# Substitutions in a nanobody against a CHRD domain-containing protein

The starting design was a 113-residue nanobody directed at a CHRD domain-containing protein from Pseudomonadota.

Target sequence: MQSRAVSHLMTRLVLVGGALFFSITAHAGEADVVAATATKTGENTYRFDVTVAHDDTGWDHYANVWQVIGPDGAIIGERILAHPHVNEQPFTRSLSGVSIPTDITGVTLRAGDLVHEFGGAELYLELPSEVGQTVTVSD

Starting nanobody: QVQLQESGGGLVQAGGSLRLSCAASGNIYDLYSMGWYRQAPGKEREFVAAINRFGNTEYADSVKGRFTISRDNAKNTVYLQMNSLKPEDTAVYYCASGFNKYWGQGTQVTVSS

In silico complex, binder last:
């Protein structure tokens, strides 16, 4: 039996016990955001702590960036992930001093890698409304 | 296509200063992220400093307080000011852009005791 996964239009069912088995390839080639924390540090400024998971293999393939994306798709912030984390997965890196206009109430966190760029799991986060407040989301 | 050209390397005595430059050209999206890395013989490549399009900077712990990354967007040039140099800073220094997709040829920095 040859089947397409949900994304490939055809799924071949193995008729053992009647179980439907999805092979979720956990985005082995793409960088995923698995958690994010936003802290409001000023009227228009925030700190983000973003947790990324990616099967980093070395300097030729690793998670190299995460970004804060506004509702219109604009890049509001970005954190360069400076080196491979082959043995430290998932890992968290922070970015402070992110300026976000007051009319933006929520953002999307996404991560990229050298080979696939963006396309892994993203997280939406509603921003904290008061200085000192934090909001955390996770997958 | 991105081109990165480092300059400013050389021989300097411990305690001295050097300023590295990286002249960049190419698609603006590939120049938003710029950084400096270094590699000494027999060692792995090491992060030194990075700057994003918003002016946010990051530094390796080993260089914090001694090195400063900056950029001049009018010239598409990134700088690394290196103060209080130590022999362990001896390495080839590489400019990188595009979230480390593109690399320069490197410039040698040698710090003598």
């Amino acid at each position: 039996m040859q089947s397409r996964a949900v994304s490939h239009l055809m799924t071949r069912l193995v008729l053992v016990g009647g179980a439907l088995f999805f092979s979720i390839t956990a985005h082995a080639g793409e960088a995923d955001v698995v958690a994010a924390t936003a802290t409001k540090t000023g009227e228009n400024t925030y700190r983000f702590d973003v947790t990324v998971a990616h099967d980093d293999t070395g300097w030729d393939h690793y998670a190299n960036v995460w970004q804060v994306i506004g509702p219109d798709g604009a890049i509001i912030g970005e954190r360069i992930l400076a080196h491979p984390h082959v043995n430290e997965q998932p890992f968290t890196r922070s970015l402070s001093g992110v300026s976000i206009p007051t009319d933006i109430t929520g953002v999307t966190l996404r991560a990229g890698d050298l080979v696939h760029e963006f396309g892994g799991a993203e997280l939406y986060l509603e921003l904290p409304s008061e200085v000192g407040q934090t909001v955390t989301v996770s997958d | 296509q991105v081109q990165l050209q480092e300059s400013g390397g050389g021989l300097v005595q411990a305690g001295g200063s050097l300023r590295l430059s990286c002249a960049a050209s190419g698609n603006i999206y590939d120049l938003y992220s710029m950084g400096w890395y270094r590699q000494a013989p027999g060692k792995e490549r090491e992060f030194v400093a990075a700057i994003n399009r918003f002016g946010n900077t990051e530094y390796a712990d080993s260089v914090k307080g001694r090195f400063t990354i900056s950029r001049d967007n009018a010239k598409n040039t990134v700088y690394l000011q290196m103060n209080s140099l130590k022999p362990e800073d001896t390495a080839v220094y590489y400019c990188a852009s595009g979230f480390n997709k593109y690399w320069g040829q490197g410039t040698q920095v040698t710090v003598s005791s």

All structures and binding outcomes here were computed, and none was measured in the lab. Numbering runs sequentially along each chain, without an antibody scheme.

The nanobody's CDR2 lay along the target from Ile75 to Ile80, a mostly strand-forming stretch with exposed charges at Glu78 and Arg79. CDR3 reached target Tyr62, Asn64, Val65 and Glu117, while framework residues covered target Trp59 and Ala82.

Each variant was built on the working design, meaning the best one so far. All substitutions are in the nanobody.

## p.Asn52Gln/p.Glu58Ala

In CDR2, Asn52 hydrogen-bonded to the backbone of target Glu78 and rested on Ile80, while Glu58 formed a salt bridge with target Arg79. What this pair did to predicted binding was weaken it sharply. The variant could not be placed reliably on the target. Glutamine may have overshot the backbone, and alanine cannot pair with arginine.

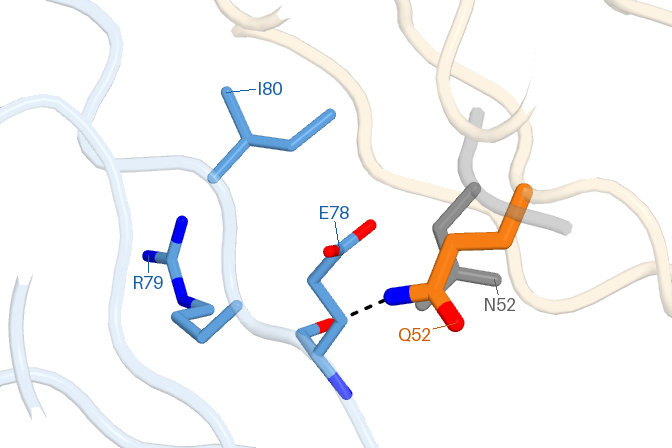
Close-up of p.Asn52Gln with target Glu78, Arg79 and Ile80, showing the old side chain in gray, the new one in orange and target residues in blue. The close-ups each come from a single predicted structure, whose polar contacts are dashed; some don't hold up in repeat predictions, and the text doesn't count them.

## p.Phe54Val/p.Phe99Ile

Phe54 in CDR2 covered target Ile75, Ile76 and Gly77. Phe99 in CDR3 lay against target Asn64, Val65, Glu78 and Ile80, with a backbone hydrogen bond to Asn64. In summary, the prediction was a major setback. No dependable binding mode emerged, perhaps because small branched side chains could not cover what the flat rings had.

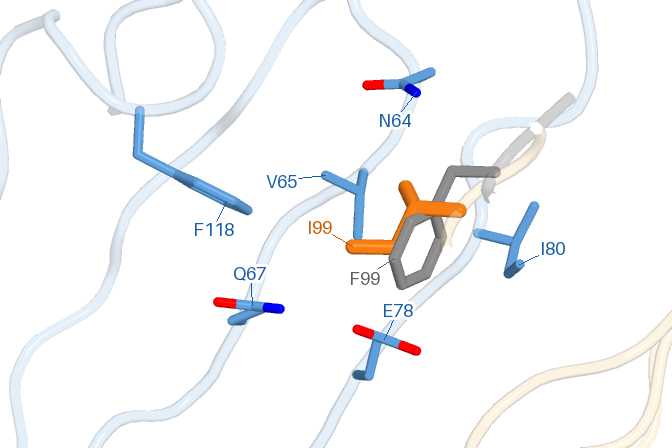
Close-up of p.Phe99Ile with target Asn64, Val65, Gln67, Glu78, Ile80 and Phe118.

## p.Asn56Leu/p.Phe99Leu

Asn56 in CDR2 touched target Leu95, and Phe99 sat between target Val65 and Ile80. Of the working design and this variant, the better predicted binder was the working design, by far. The variant's position was uncertain. Leucine kept position 99 hydrophobic, so ring shape may have mattered, although the change at 56 could also have been responsible.

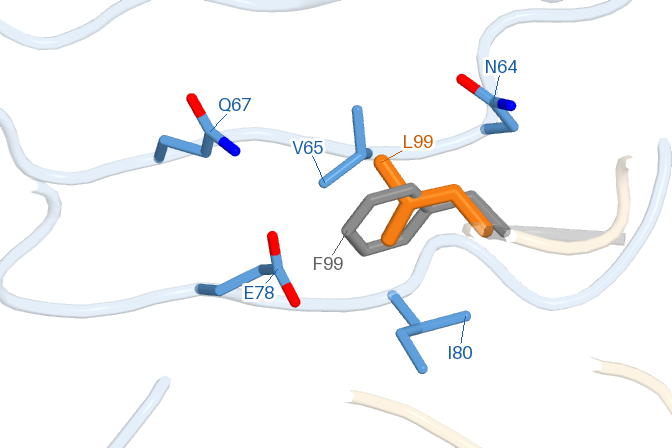
Close-up of p.Phe99Leu with target Asn64, Val65, Gln67, Glu78 and Ile80.

## p.Ile51Pro/p.Phe99Met

Ile51 in CDR2 only grazed target Ile80, whereas Phe99 leaned firmly on it. Predicted affinity declined steeply from the working design, and no convincing complex formed. Proline may have distorted the strand leading into CDR2, and flexible methionine may have been a poor stand-in for a rigid ring.

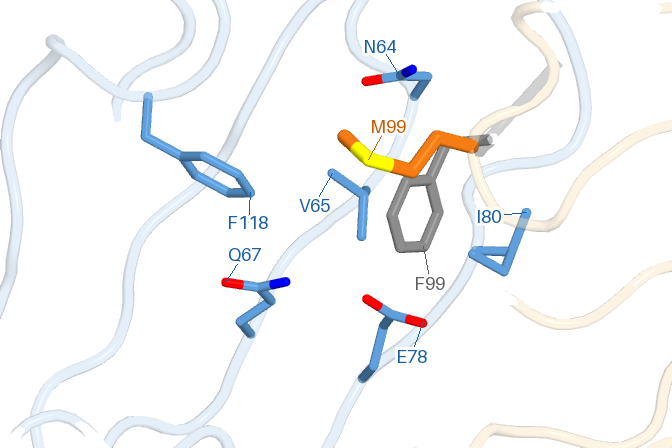
Close-up of p.Phe99Met with target Asn64, Val65, Gln67, Glu78, Ile80 and Phe118.

## p.Asn52Arg/p.Glu58Gln

Asn52 held the backbone of target Glu78, and Glu58 paired with target Arg79. For this variant, the computed strength of binding shrank drastically, leaving its placement unresolved. Arginine was probably too long for a spot so near the target backbone, and neutral glutamine gave up the charge pairing.

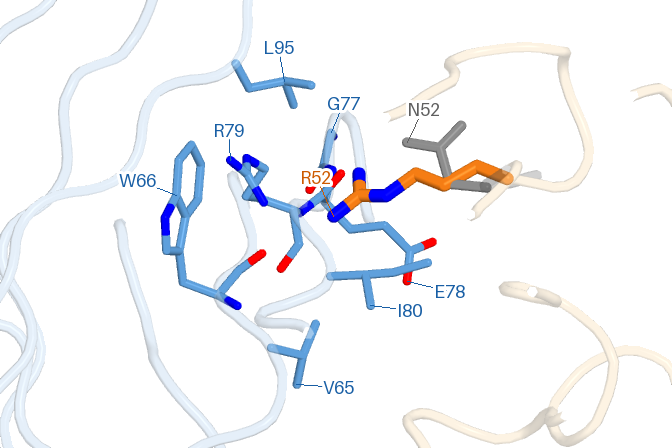
Close-up of p.Asn52Arg, laid onto the earlier design's pose, with target Val65, Trp66, Gly77, Glu78, Arg79, Ile80 and Leu95.

## p.Ile51Leu/p.Lys101Gly

Ile51 was marginal to the interface, while Lys101 in CDR3 formed a salt bridge with target Glu117. These substitutions weakened predicted binding severely, and no trustworthy arrangement was found. Glycine removed the charge and may have loosened CDR3, which seems a likelier cause than the conservative swap at 51.

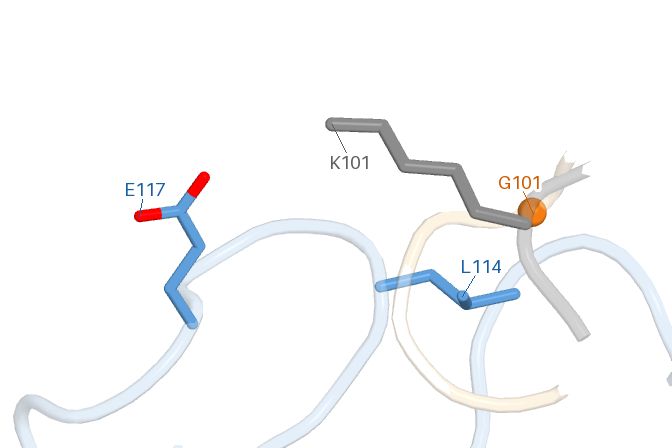
Close-up of p.Lys101Gly with target Leu114 and Glu117.

## p.Ala50Thr/p.Ile51Val

Ala50 and Ile51, at the start of CDR2, each just brushed target Ile80. The predicted result was an improvement, and this became the working design. Thr50 now packed against Ile80, while Val51 stayed peripheral. The larger threonine plausibly filled a gap beside that hydrophobic side chain, though neither substitution was tried alone.

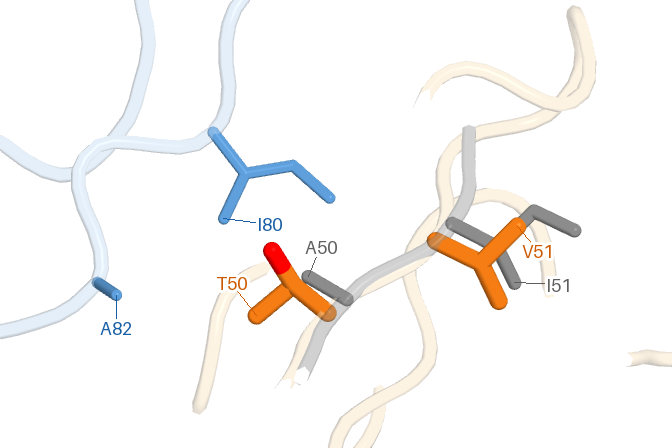
Close-up of p.Ala50Thr/p.Ile51Val with target Ile80 and Ala82.

## p.Asn52Ser/p.Phe54Val/p.Asn56Pro

Asn52 bonded to the target's Glu78 backbone, Phe54 by now spanned target Ile75 through Glu78, and Asn56 met target Leu95. Of the two designs, the working one was expected to bind far better. The variant had no well-defined docking position. Shorter side chains and a backbone-restricting proline together probably undid the fit of CDR2.

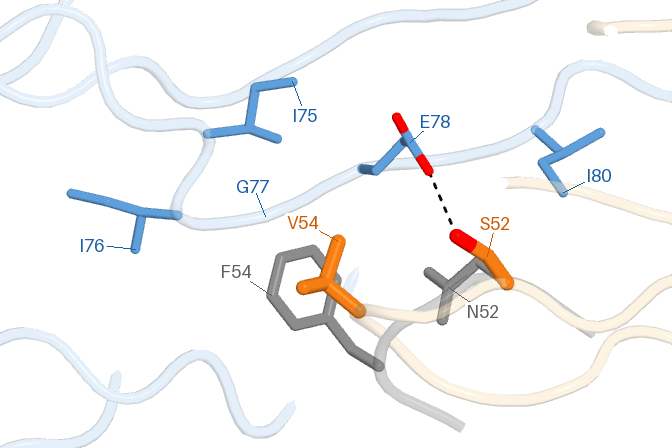
Close-up of p.Asn52Ser/p.Phe54Val with target Ile75, Ile76, Gly77, Glu78 and Ile80.

## p.Asn56Ile/p.Lys101Asn

Asn56 touched target Leu95. Lys101 paired with target Glu117 and by now also lay against Leu114. Modelled affinity fell far below that of the working design. Ile56 reached target Val98 as well as Leu95, but Asn101 kept only Leu114. Asn52 also slipped off target Ile80, and Phe54 off Glu78. The added hydrophobic contact apparently could not offset the lost salt bridge and looser CDR2.

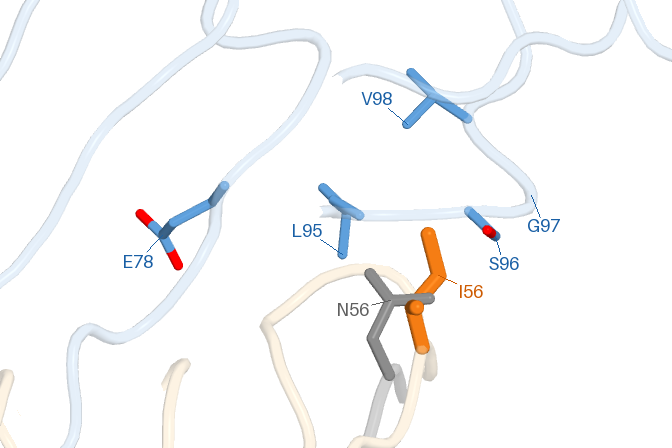
Close-up of p.Asn56Ile with target Glu78, Leu95, Ser96, Gly97 and Val98.

## p.Val51Ile/p.Phe54Leu/p.Asn56Ile

Val51 skimmed target Ile80, Phe54 covered target Ile75 through Glu78, and Asn56 lay by target Leu95. Predicted binding strength dropped heavily, and the variant found no secure seat. Ile51 and Ile56 had each appeared in a well-defined complex, which cast suspicion on the loss of the ring at 54.

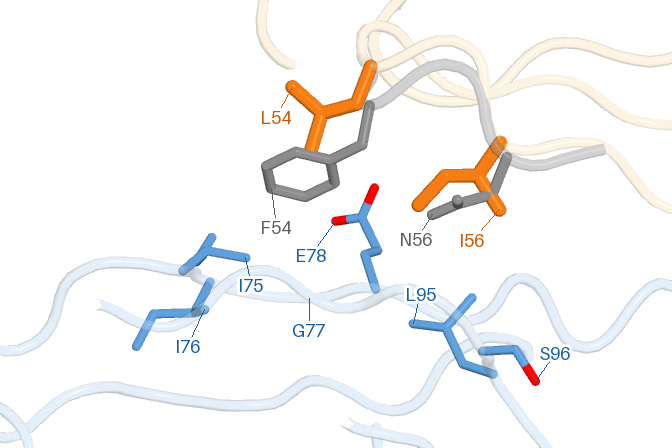
Close-up of p.Phe54Leu/p.Asn56Ile, laid onto the earlier design's pose, with target Ile75, Ile76, Gly77, Glu78, Leu95 and Ser96.

## p.Val51Ile/p.Glu58Ala/p.Asn100Ser

Val51 was barely in contact, and Glu58 paired with target Arg79. Asn100 in CDR3 hydrogen-bonded to target Tyr62 and the backbone of Ala82. The effect on computed binding was to weaken it greatly, with no reliable complex to inspect. Alanine at 58 again offered Arg79 neither charge nor much surface, but its share of the loss was not isolated.

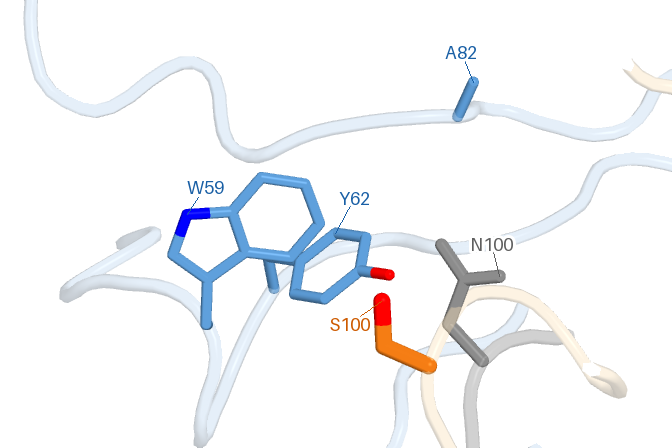
Close-up of p.Asn100Ser, laid onto the earlier design's pose, with target Trp59, Tyr62 and Ala82.

## p.Val51Thr/p.Glu58Trp/p.Phe99Tyr

Val51 sat at the edge of target Ile80, Glu58 engaged only target Arg79, and Phe99 lay among target Asn64, Val65, Glu78 and Ile80. The prediction came out as an improvement, and all three substitutions were carried forward.

Trp58 traded the salt bridge for packing across target Arg79, Ile80 and Leu95. Tyr99 kept the phenylalanine's contacts and added a hydrogen bond to target Glu78, while Thr51 remained marginal. Asn52 gained packing on Glu78, and Asn56 left Leu95. Either aromatic could explain the gain, since an indole can lie along an arginine and a tyrosine hydroxyl suits a carboxylate.

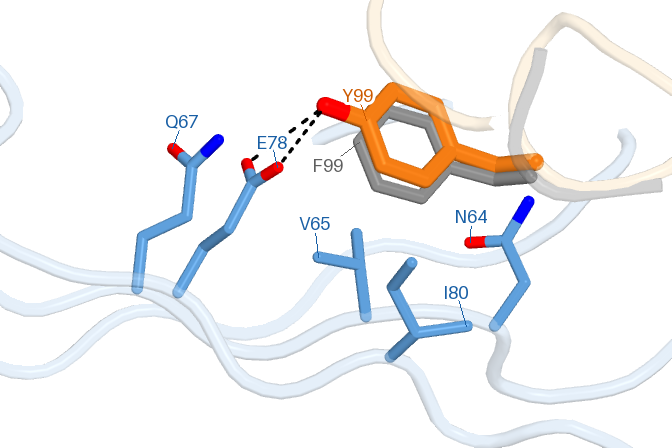
Close-up of p.Phe99Tyr with target Asn64, Val65, Gln67, Glu78 and Ile80.

## p.Ser33Thr/p.Asn52Ala/p.Tyr99Arg

Ser33 in CDR1 touched target Ile80, while Asn52 and Tyr99 both packed on Ile80 and hydrogen-bonded to target Glu78. Between this variant and the working design, the prediction strongly favored the working design. The variant's orientation was unsettled. Arginine could in principle pair with Glu78, but that apparently did not make up for losing the ring and the Asn52 bond.

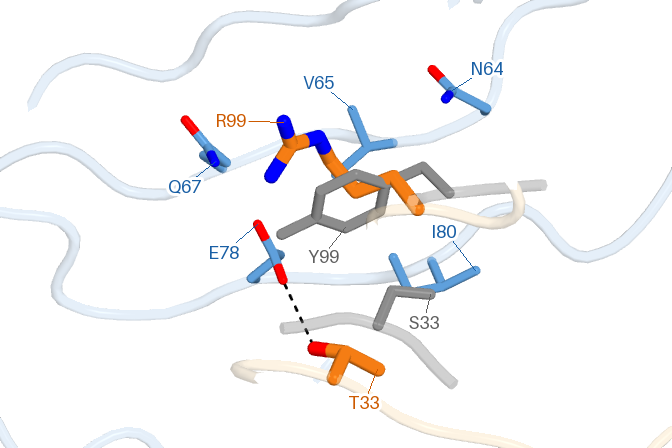
Close-up of p.Ser33Thr/p.Tyr99Arg with target Asn64, Val65, Gln67, Glu78 and Ile80.

## p.Trp58Glu/p.Asn100Ala

Trp58 spanned target Arg79, Ile80 and Leu95, and Asn100 bonded to target Tyr62 and Ala82. Expected affinity declined from the working design. Glu58 restored the Arg79 salt bridge but gave up Ile80 and Leu95, the latter taken over by Asn56. Ala100 only brushed target Tyr62 and Leu114, and framework Tyr37 lost its hydrogen bond to the Ala82 backbone. Either the reduced packing or the missing bonds could have been responsible.

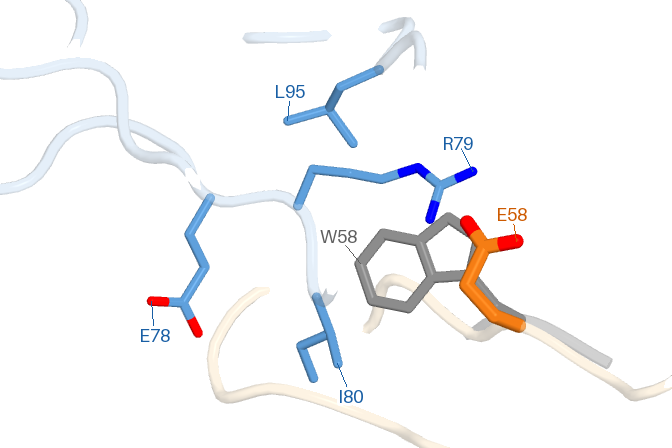
Close-up of p.Trp58Glu with target Glu78, Arg79, Ile80 and Leu95.

## p.Thr50Ala/p.Trp58Leu

Thr50 and Trp58 both pressed on target Ile80, with Trp58 also covering Arg79 and Leu95. The modelled strength of binding shrank markedly. Ala50 still touched Ile80, but Leu58 reached only Arg79. Asn56 returned to Leu95, and Asn52 lost Ile80. Leucine offered neither tryptophan's breadth nor glutamate's charge, and the thinner cover around Ile80 was probably costly.

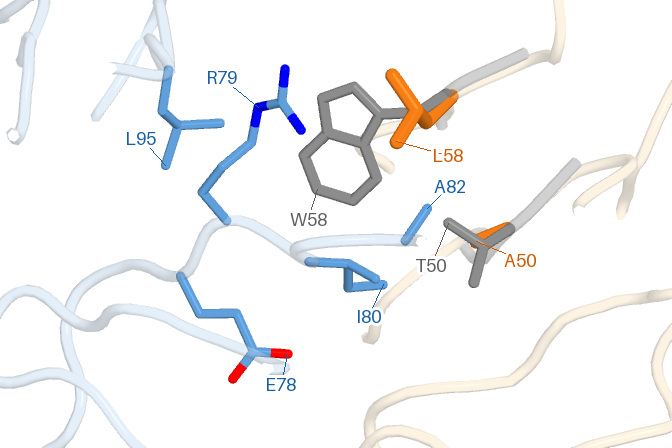
Close-up of p.Thr50Ala/p.Trp58Leu with target Glu78, Arg79, Ile80, Ala82 and Leu95.

## p.Ser33Asp/p.Thr50Glu/p.Tyr99Trp

Ser33, Thr50 and Tyr99 all bordered target Ile80. Replacing them weakened predicted binding substantially. Asp33 and Glu50 still contacted Ile80. Trp99 kept its hydrogen bonds to target Asn64 and Glu78 but exchanged Ile80 for Phe118, and Asn52 also lost Ile80. New packing by Tyr37 on target Ala82 and Asn56 on Leu95 did not compensate. Placing carboxylates against a hydrophobic residue, near the acidic Glu78, was likely unfavorable.

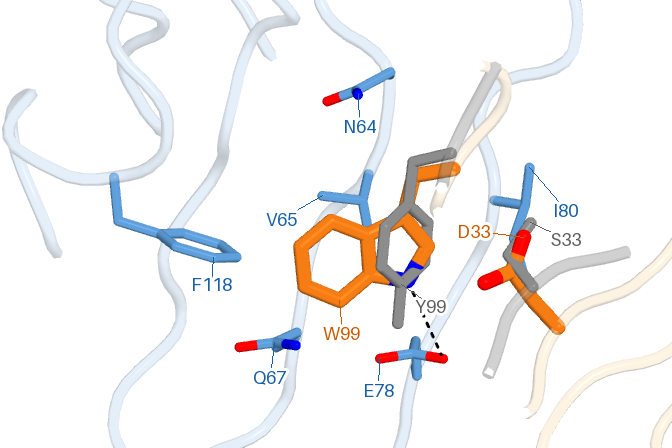
Close-up of p.Ser33Asp/p.Tyr99Trp with target Asn64, Val65, Gln67, Glu78, Ile80 and Phe118.

## p.Ser33Gly/p.Asn100Ala

Ser33 rested on target Ile80, and Asn100 bonded to target Tyr62 and the Ala82 backbone. Overall, the computed outcome was an improvement, and this became the working design. Gly33 hardly met Ile80, Ala100 just grazed target Tyr62 and Leu114, and Tyr37 again lost its bond to Ala82. The contacts do not explain this gain. It did show that Ala100 could be tolerated, hinting that the decline with p.Trp58Glu/p.Asn100Ala came from losing the tryptophan.

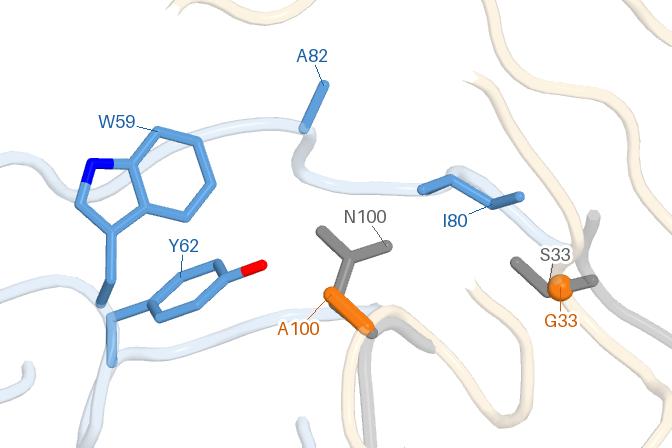
Close-up of p.Ser33Gly/p.Asn100Ala with target Trp59, Tyr62, Ile80 and Ala82.

## p.Arg53Thr/p.Phe54Ile/p.Tyr99Phe

Target Glu78 formed a salt bridge with Arg53 in CDR2, packed against Phe54 and accepted a hydrogen bond from Tyr99. Of the two designs, the better predicted binder was the working design, by a wide margin. The variant could not be positioned with confidence. Phe99 had served in earlier designs, so the likelier cause lay at 53 or 54, or in disturbing so much around Glu78 at once.

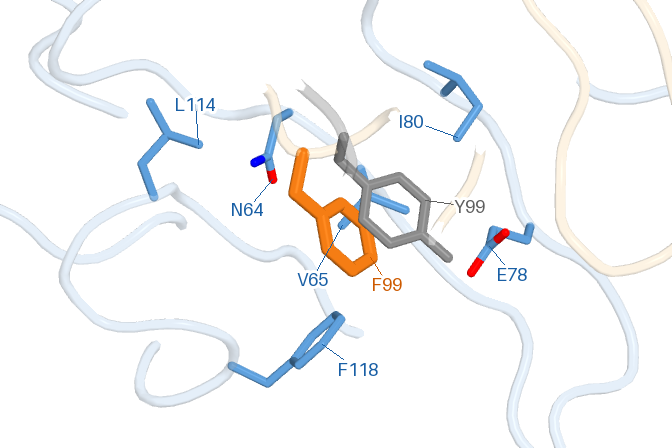
Close-up of p.Tyr99Phe with target Asn64, Val65, Glu78, Ile80, Leu114 and Phe118.

## The final design and what the target wants

The best design carried p.Ser33Gly/p.Ala50Thr/p.Ile51Thr/p.Glu58Trp/p.Phe99Tyr/p.Asn100Ala. It was predicted to bind far better than the start, with a confidently modelled interface.

Final nanobody: QVQLQESGGGLVQAGGSLRLSCAASGNIYDLYGMGWYRQAPGKEREFVATTNRFGNTWYADSVKGRFTISRDNAKNTVYLQMNSLKPEDTAVYYCASGYAKYWGQGTQVTVSS

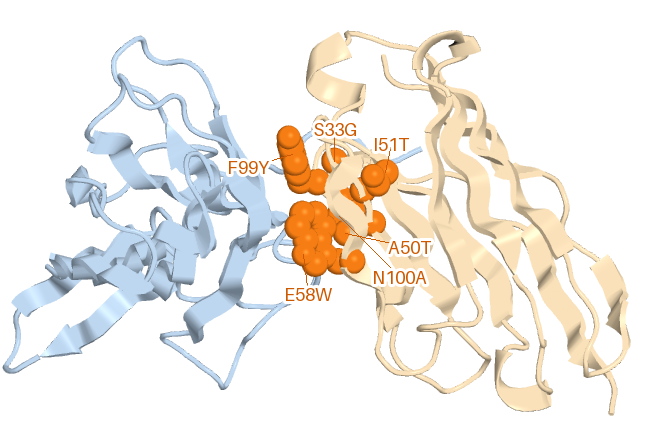
The whole final complex, with the target in pale blue, the nanobody in pale orange and side chains that differ from the start as orange spheres.

Because substitutions always came in groups, the preferences at single positions are inferences. The predictions favored a binder built around target Glu78 and Ile80. Asn52 held the Glu78 backbone, Arg53 paired with its charge, and Tyr99 bonded to it while packing on Asn64, Val65 and Ile80. Phe54 laid a ring over target Ile75 through Glu78, Trp58 covered target Arg79, Ile80 and Leu95, and a small neutral Thr50 fitted beside Ile80.

Further out, the predictions favored keeping Lys101 opposite target Glu117. Framework Tyr37, Arg45 and Trp103 packed on target Trp59, and Phe47 on Ala82, though these were never varied. Positions 33 and 100 accepted very small residues, and 51 contributed little direct contact.

The predictions disfavored variants that replaced Asn52 or Lys101, put non-aromatic side chains at 54 or 99, left 58 with neither a broad ring nor a negative charge, introduced proline into CDR2, or set acidic residues against target Ile80.